Interviewer: The target is the gamma subunit of sarcosine oxidase from Alphaproteobacteria: MAAILARRGASAATIGEAMSADLPLGPRWIANGSIVVLGSGPGTWLAQREDVDPSWIGDLQGRLVGLASVSDQSGAYRVFWIEGSGARTLLQRGAAVDLDESAFPAGSVAFTVIAHLDVIIRRLEEADRYELAVYRSSAEAFVRWLSAARDGL

The starting design is a 63-residue minibinder: GSLSGLNFEFFLKLPKEEQKEAASNYSSKEILELLKEYYKIKPTYKYAKEYYEKELGIKLEED

The two are predicted to dock like this:
Amino acid sequence: MAAILARRGASAATIGEAMSADLPLGPRWIANGSIVVLGSGPGTWLAQREDVDPSWIGDLQGRLVGLASVSDQSGAYRVFWIEGSGARTLLQRGAAVDLDESAFPAGSVAFTVIAHLDVIIRRLEEADRYELAVYRSSAEAFVRWLSAARDGL
Amino acid sequence: GSLSGLNFEFFLKLPKEEQKEAASNYSSKEILELLKEYYKIKPTYKYAKEYYEKELGIKLEED
């Protein structure tokens, strides 16, 4: 993951053009090939990529010189995928955010708390499918919570 | 502590001067509206607003 912070005067459109990706203008995500961009706050984004080659962040820094600062966040998070007809009900048991489709449709992102742990959650285009990123230090606690919540059905 | 209730460790790890520069692209009213959109849950919104005020030095007022 890489954090992107706009420099003074740089728009989401200008930054997006320079990195060949669309930048969301809110708590949403946009996928452009192998790169996914999440809106994380005013003038701030997270870019993530499936490739493990850290050189992509250096290339991004070069493309965005004068437009945005890029901070390497690789290795800070562990990513989980949860899917299935019971996924929303399971996650809602510990989530402070309303995960109902009307409040959290496909394409949504939340930087929030689930099971008292900091979580980045996004709703994928596939029905009942979620991606969750937690700090690596929290990953064992989160898995234990998931197991306990699943068993308590 | 208080950080376990909100996703602020992500922001706390970022360079503060760069956070200030990103925020400089917006008025105080725009930042408030965006924070409400990003952080719809009142406790999360409250922490985000306090961070912008106390750590970024951006006075936010609702009117």

How does it sit?

Designer: Every structure and binding effect here is predicted by computation, not measured. The binder's first helix sets Phe10 against target Leu46 and Tyr77. Its second helix follows the target's first strand and the loop beyond, with binder Glu21 forming a salt bridge to target Arg7. Binder Tyr26, Leu34, Leu35, Tyr38 and Tyr52 gather around target Pro42.

Interviewer: Take that as the incumbent, the best design so far, with all swaps made in the binder. Is predicted binding diminished by Tyr38Phe?

Designer: No, it is about the same, so the incumbent stays. Tyrosine, in the third helix, hydrogen-bonds to the backbone of target Gly41. Phenylalanine loses that bond and the Pro42 contact but still covers target Gly26, Pro27 and Gly39 through Gly41. The ring seems sufficient in this setting.

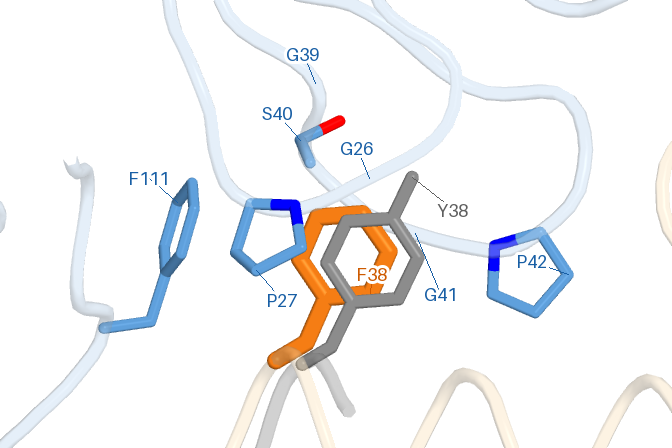
Tyr38Phe near target Pro27, Gly41 and Pro42, with the old side chain gray, the new one orange and target residues blue. Here and below, any dashes link polar atoms that lie close in one sampled model; the text counts only contacts that most of the models share.

Interviewer: Should I expect Leu6Pro to leave binding intact, or change it?

Designer: Expect a change for the better; this becomes the incumbent. In the binder's opening loop, leucine grazes target Val113 and Asp118, while proline grazes Phe111 and Asp118. Such light contacts explain little, though proline may help by stiffening the loop.

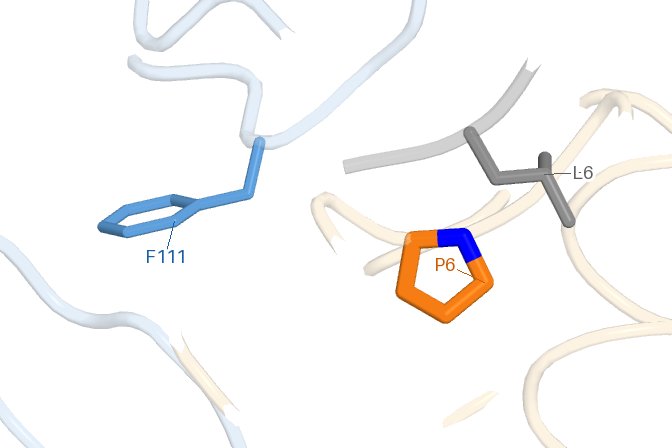
Leu6Pro near target Phe111, with the old binder laid onto the new pose.

Interviewer: Would one anticipate weaker predicted binding with Glu9Asp?

Designer: No, comparable binding is predicted, and the swap is not kept. The shorter first-helix residue gains backbone hydrogen bonds with target Asp118 and Tyr135. Either acid, however, leaves a negative charge close to Asp118.

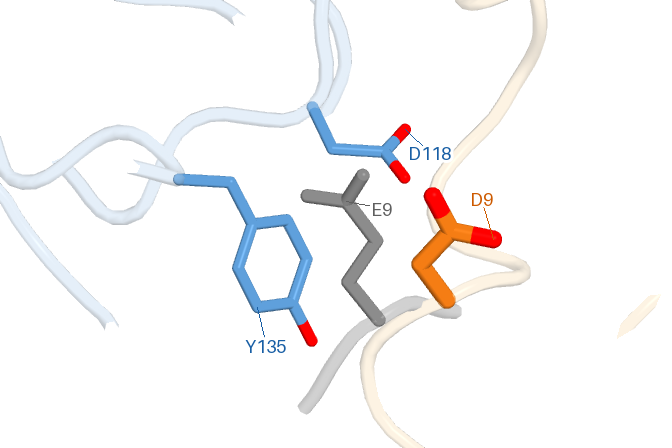
Glu9Asp beside target Asp118 and Tyr135.

Interviewer: Does Tyr26Lys diminish predicted binding?

Designer: Yes, greatly. This loop tyrosine rests on target Pro42 and Gly43 and hydrogen-bonds to the Gly43 backbone. With lysine, the binder has no reliable placement. A flexible, charged chain is probably a poor replacement for a flat ring against this turn.

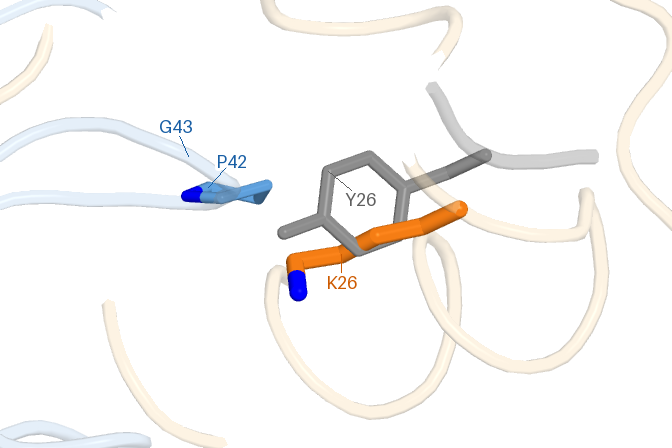
Tyr26Lys beside target Pro42 and Gly43.

Interviewer: Should I expect Tyr38Arg to change binding?

Designer: Yes, the prediction is much worse, with no trustworthy pose. The tyrosine lies across target glycines and prolines, which offer a surface for a ring but no acidic partner. Arginine's charge may go uncompensated there.

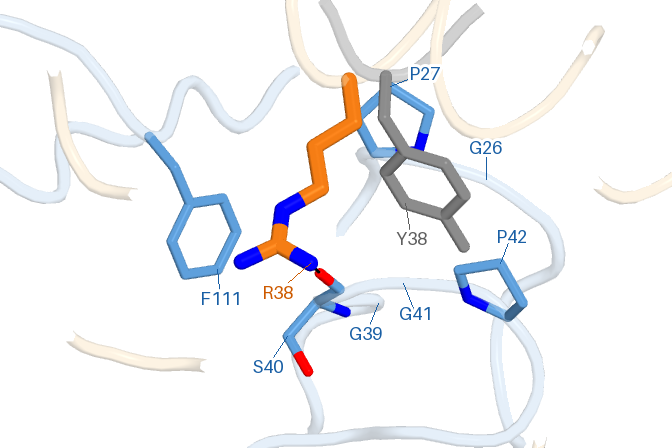
Tyr38Arg near target Gly26, Pro27 and Gly39 through Pro42.

Interviewer: Would Asn7Gly be expected to bind less well than the incumbent?

Designer: No, better binding is predicted, and it takes over as incumbent. Asparagine in the opening loop leans on target Phe111 and Asp118. Glycine instead makes a backbone hydrogen bond to Asp118, as does binder Glu9, while binder Tyr39 bonds to the backbone of target Ser40. Binder Gln19 and Ala22 lose contact with target Leu5. Removing the side chain plausibly lets the loop's backbone approach more closely.

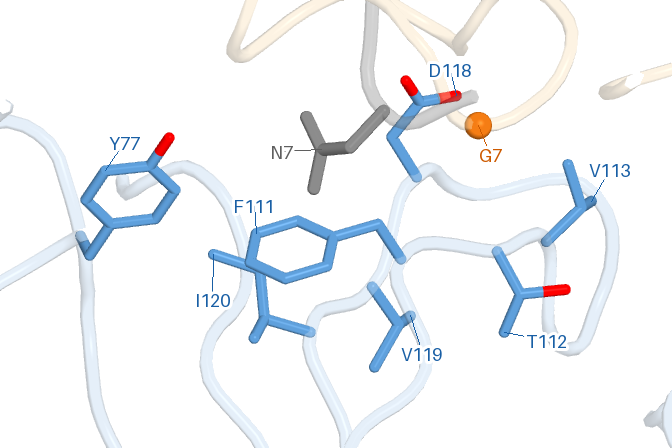
Asn7Gly near target Phe111, Val113 and Asp118.

Interviewer: With Pro6 and Gly7 carried forward, is modelled binding diminished by Leu35Ala?

Designer: Yes, sharply. Leucine reaches from the third helix to target Pro42, whereas alanine makes no lasting contact. Binder Leu14 also loses target Leu5, and binder Glu18 its hydrogen bond to target Ser69. Leucine's nonpolar bulk may support the wider interface.

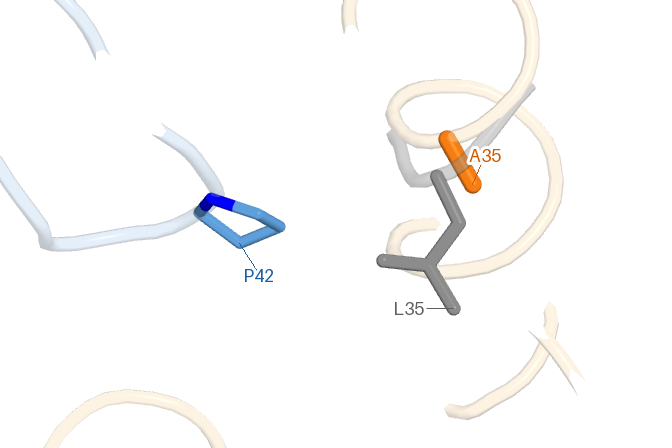
Leu35Ala beside target Pro42.

Interviewer: Should I expect Tyr38Phe to leave binding intact on this incumbent?

Designer: No, expect it to be far worse. Here tyrosine hydrogen-bonds to the backbone of target Gly26. Phenylalanine keeps the ring contacts but cannot make that bond, and the link from binder Tyr39 to target Ser40 disappears too, along with binder Leu14's contact with target Leu5. The hydroxyl's value apparently depends on the rest of the binder.

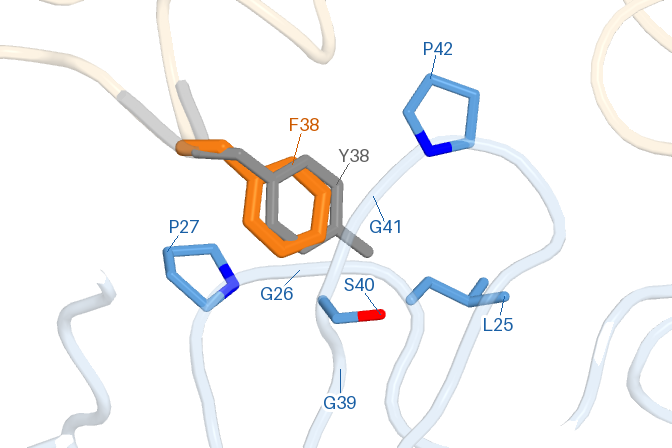
Tyr38Phe near target Gly26, Pro27 and Ser40.

Interviewer: Would one anticipate weaker modelled binding from Gly5Asp?

Designer: Yes, much weaker binding is predicted. This loop glycine only brushes target Val113 and Asp118, and aspartate holds no steady contact. Repulsion from Asp118 or lost backbone freedom could contribute, but the contacts do not settle it.

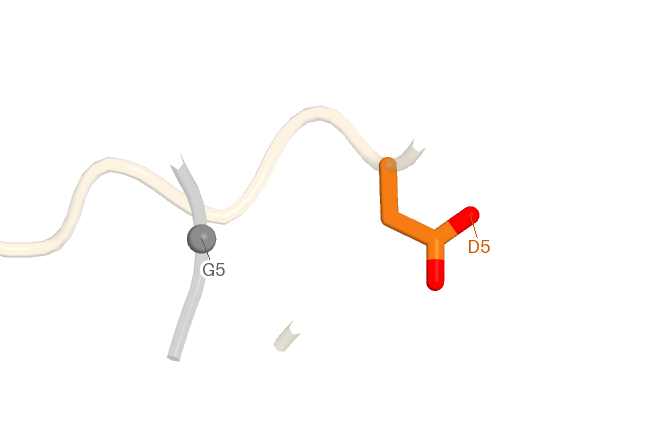
Gly5Asp, with the old binder laid onto the new pose and no target residue close enough to draw.

Interviewer: Is predicted binding diminished in the Glu18Lys design?

Designer: Yes, it is diminished. Glutamate in the second helix touches target Leu5 and hydrogen-bonds to target Ser69. Lysine still meets Ser69 but loses both the bond and Leu5. Since its side chain cannot accept a hydrogen bond, this suggests the site prefers an acceptor.

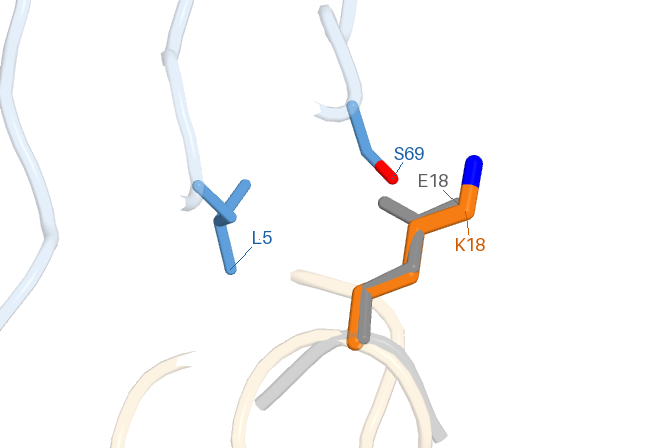
Glu18Lys beside target Leu5 and Ser69.

Interviewer: Should I expect Ala22Phe to preserve binding, or change it?

Designer: Expect a large change for the worse, with no dependable pose. This second-helix alanine sits against target Gly43 and makes a backbone-to-backbone hydrogen bond with target Ala6. So close an approach probably leaves no room for a ring.

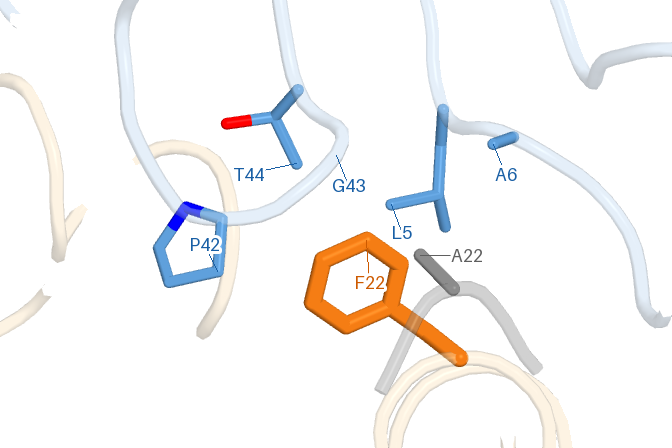
Ala22Phe near target Ala6 and Gly43.

Interviewer: Would Gly1Asn be expected to bind less well?

Designer: Yes, it is predicted to bind more weakly. Neither residue at the binder's tip holds on to the target. The salt bridge from binder Glu37 to target Arg28 is lost, but how the swap would cause that is unclear.

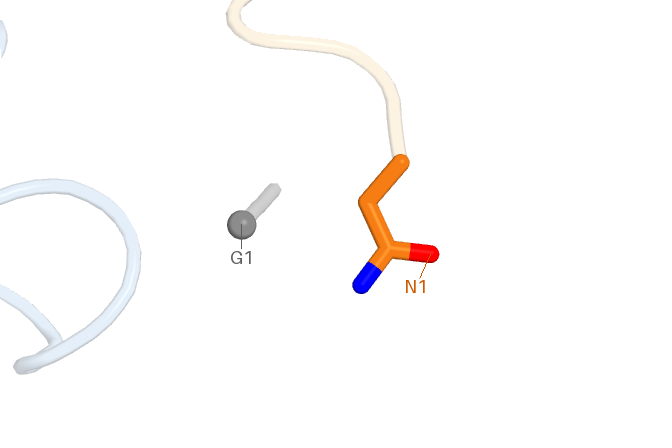
Gly1Asn, with the old binder laid onto the new pose and no target residue within drawing range.

Interviewer: Does Glu9Trp/Glu18Leu diminish computed binding?

Designer: Yes, severely, and the pose becomes uncertain. In the incumbent, Glu9 meets target Asp118 and Tyr135, and Glu18 bonds to target Ser69. Tryptophan adds considerable bulk, and leucine's side chain cannot hydrogen-bond. Either could be responsible, since they change together.

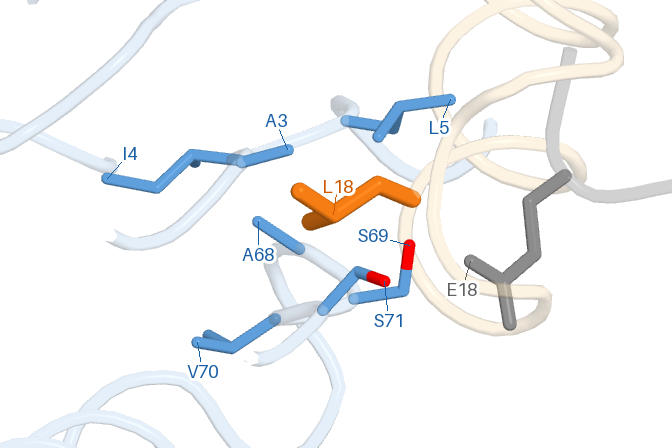
Glu18Leu near target Leu5 and Ser69, with the variant laid onto the earlier design's pose.

Interviewer: Should I expect binding to stay intact with Ser24Thr/Leu34Ile?

Designer: No, expect it to be much worse. Binder position 24 still skims target Arg8, and position 34 still rests on target Pro42, so the contacts do not explain the drop. Both new residues branch near the backbone, which can strain helices, but neither is tested alone.

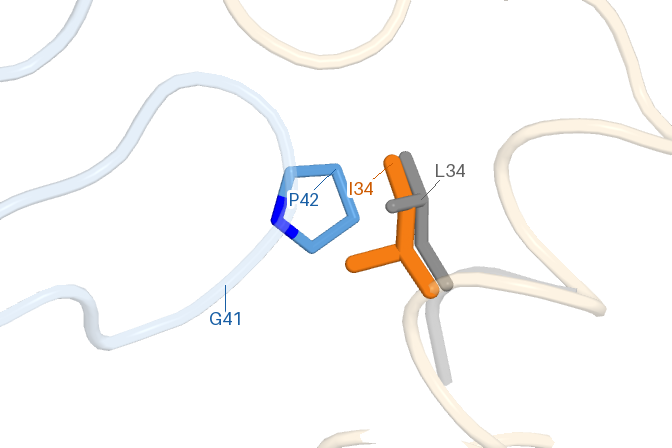
Leu34Ile beside target Gly41 and Pro42.

Interviewer: Would one anticipate weaker computed binding with Glu21Tyr?

Designer: Yes, far weaker binding is predicted, and no convincing pose emerges. Glutamate lies against target Arg7 and Arg8, forming a salt bridge with the first and a hydrogen bond to the second's backbone. Neutral tyrosine cannot supply the charge this basic loop appears to favor.

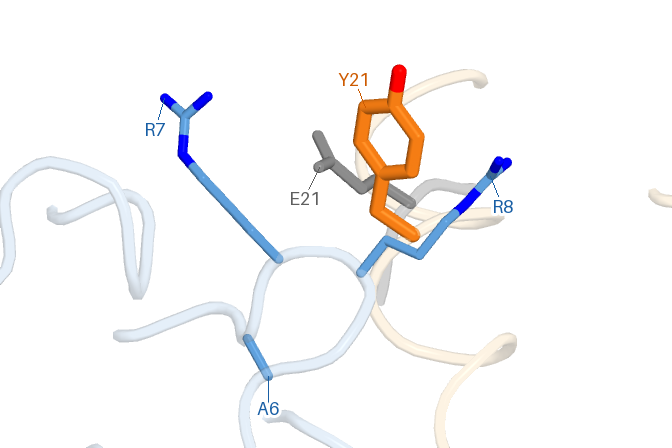
Glu21Tyr beside target Arg7 and Arg8.

Interviewer: Is predicted binding diminished by Leu3Phe/Glu9Pro?

Designer: Yes, heavily. Binder position 3 moves from grazing target His116 and Leu117 to resting on Val113. Proline at 9 removes the like charge near target Asp118 and bonds through its backbone to target Tyr135, but loses the backbone bond to Asp118. Proline's lack of an amide hydrogen may matter, though the swaps' effects cannot be separated.

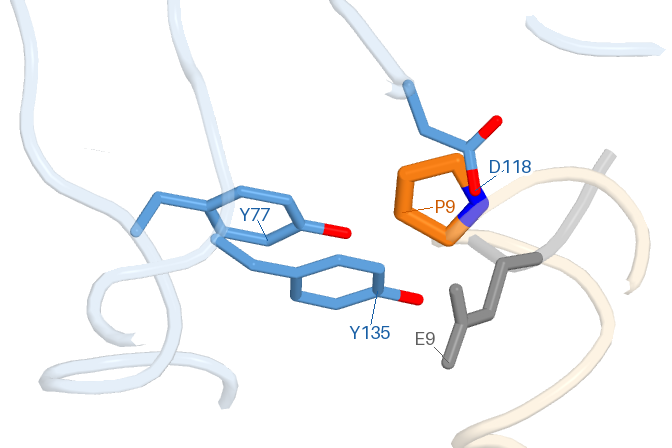
Glu9Pro near target Tyr77, Asp118 and Tyr135.

Interviewer: Should I expect Gly7Leu/Lys13Arg to change binding?

Designer: Yes, the predicted change is for the worse. Arginine, in the first helix, keeps lysine's contact with target Tyr135, reaches target Ala76 and hydrogen-bonds to target Gln73. Leucine only brushes target Phe111, and binder positions 7 and 9 both lose their backbone bonds to target Asp118. That fits a preference for glycine at 7, without isolating it.

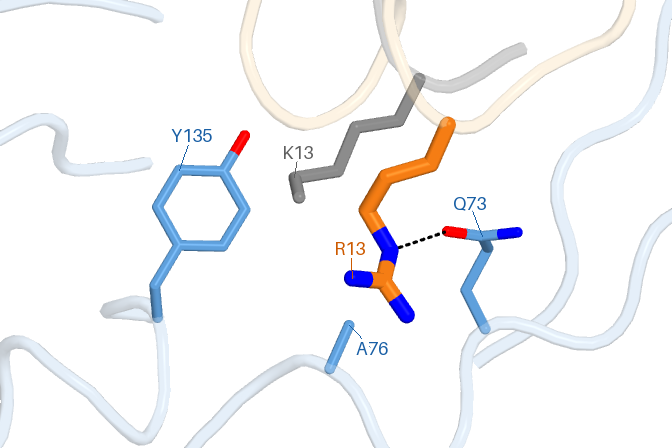
Lys13Arg near target Gln73, Ala76 and Tyr135.

Interviewer: Would one anticipate Gly1Gln falling below the incumbent?

Designer: Yes, much weaker binding is predicted. Like glycine and asparagine, glutamine makes no persistent target contact here. The interface offers no clear explanation.

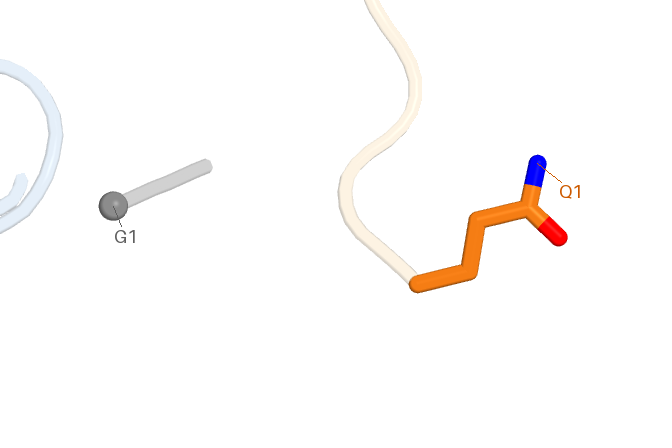
Gly1Gln, with the old binder laid onto the new pose and no target residue near enough to show.

Interviewer: Is modelled binding diminished by Leu14Phe/Tyr38Phe?

Designer: No, it is enhanced, and this becomes the incumbent. Leucine, in the loop after the first helix, touches target Ala3 and Leu5. Phenylalanine there also reaches Ile4, Ser69, Val70 and Ser71, spanning two target strands. Binder Phe38 keeps its ring contacts without the bond to target Gly26. The pose shifts: binder Pro6 settles on target Phe111, Thr112 and Asp118, while binder Glu9 loses its backbone bond to Asp118, and binder Phe10 and Lys13 lose links to target Tyr135. Tyr38Phe alone is predicted to be far worse on the same background, so Phe14 appears to make the difference, at least in this pairing.

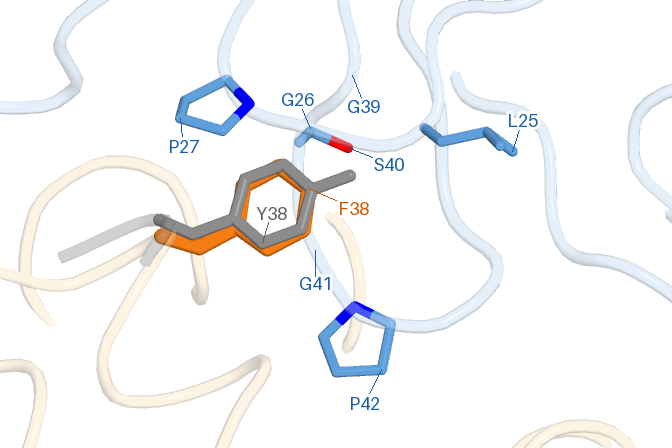
Tyr38Phe against target Gly26, Pro27 and Gly39 through Gly41.

Interviewer: Which design comes out best overall?

Designer: That one, carrying Leu6Pro/Asn7Gly/Leu14Phe/Tyr38Phe. It has a confidently modelled interface and is predicted to bind far better than the start.

Its sequence is: GSLSGPGFEFFLKFPKEEQKEAASNYSSKEILELLKEFYKIKPTYKYAKEYYEKELGIKLEED

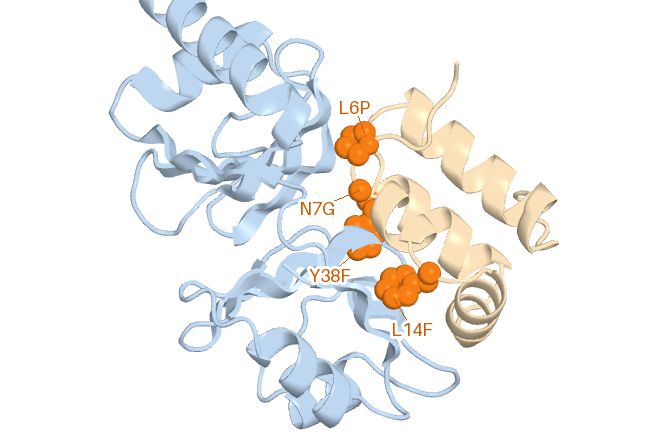
The final complex, with the target pale blue, the binder pale orange and side chains that differ from the start as orange spheres.

Interviewer: What does this target want from a binder?

Designer: The predictions favor rings and nonpolar bulk around the target's Gly39 to Gly43 stretch: binder Tyr26, Leu34, Leu35 and an aromatic at 38, where phenylalanine's success depends on context. Binder Phe10, Phe11 and Phe14 cover the neighboring strands, including target Ala3 and Leu5.

They also favor Glu21 opposite target Arg7, an acceptor such as Glu18 opposite target Ser69, and a small residue at 22. In the binder's opening loop, they prefer Pro6 and Gly7 near target Phe111 and Asp118, with glycine retained at 1 and 5. Position 9 tolerates either acid.

They argue against positive charge at binder positions 18, 26 or 38, a ring at 21 or 22, and trimming Leu35. A swap that is harmless on one background needs checking again on the next.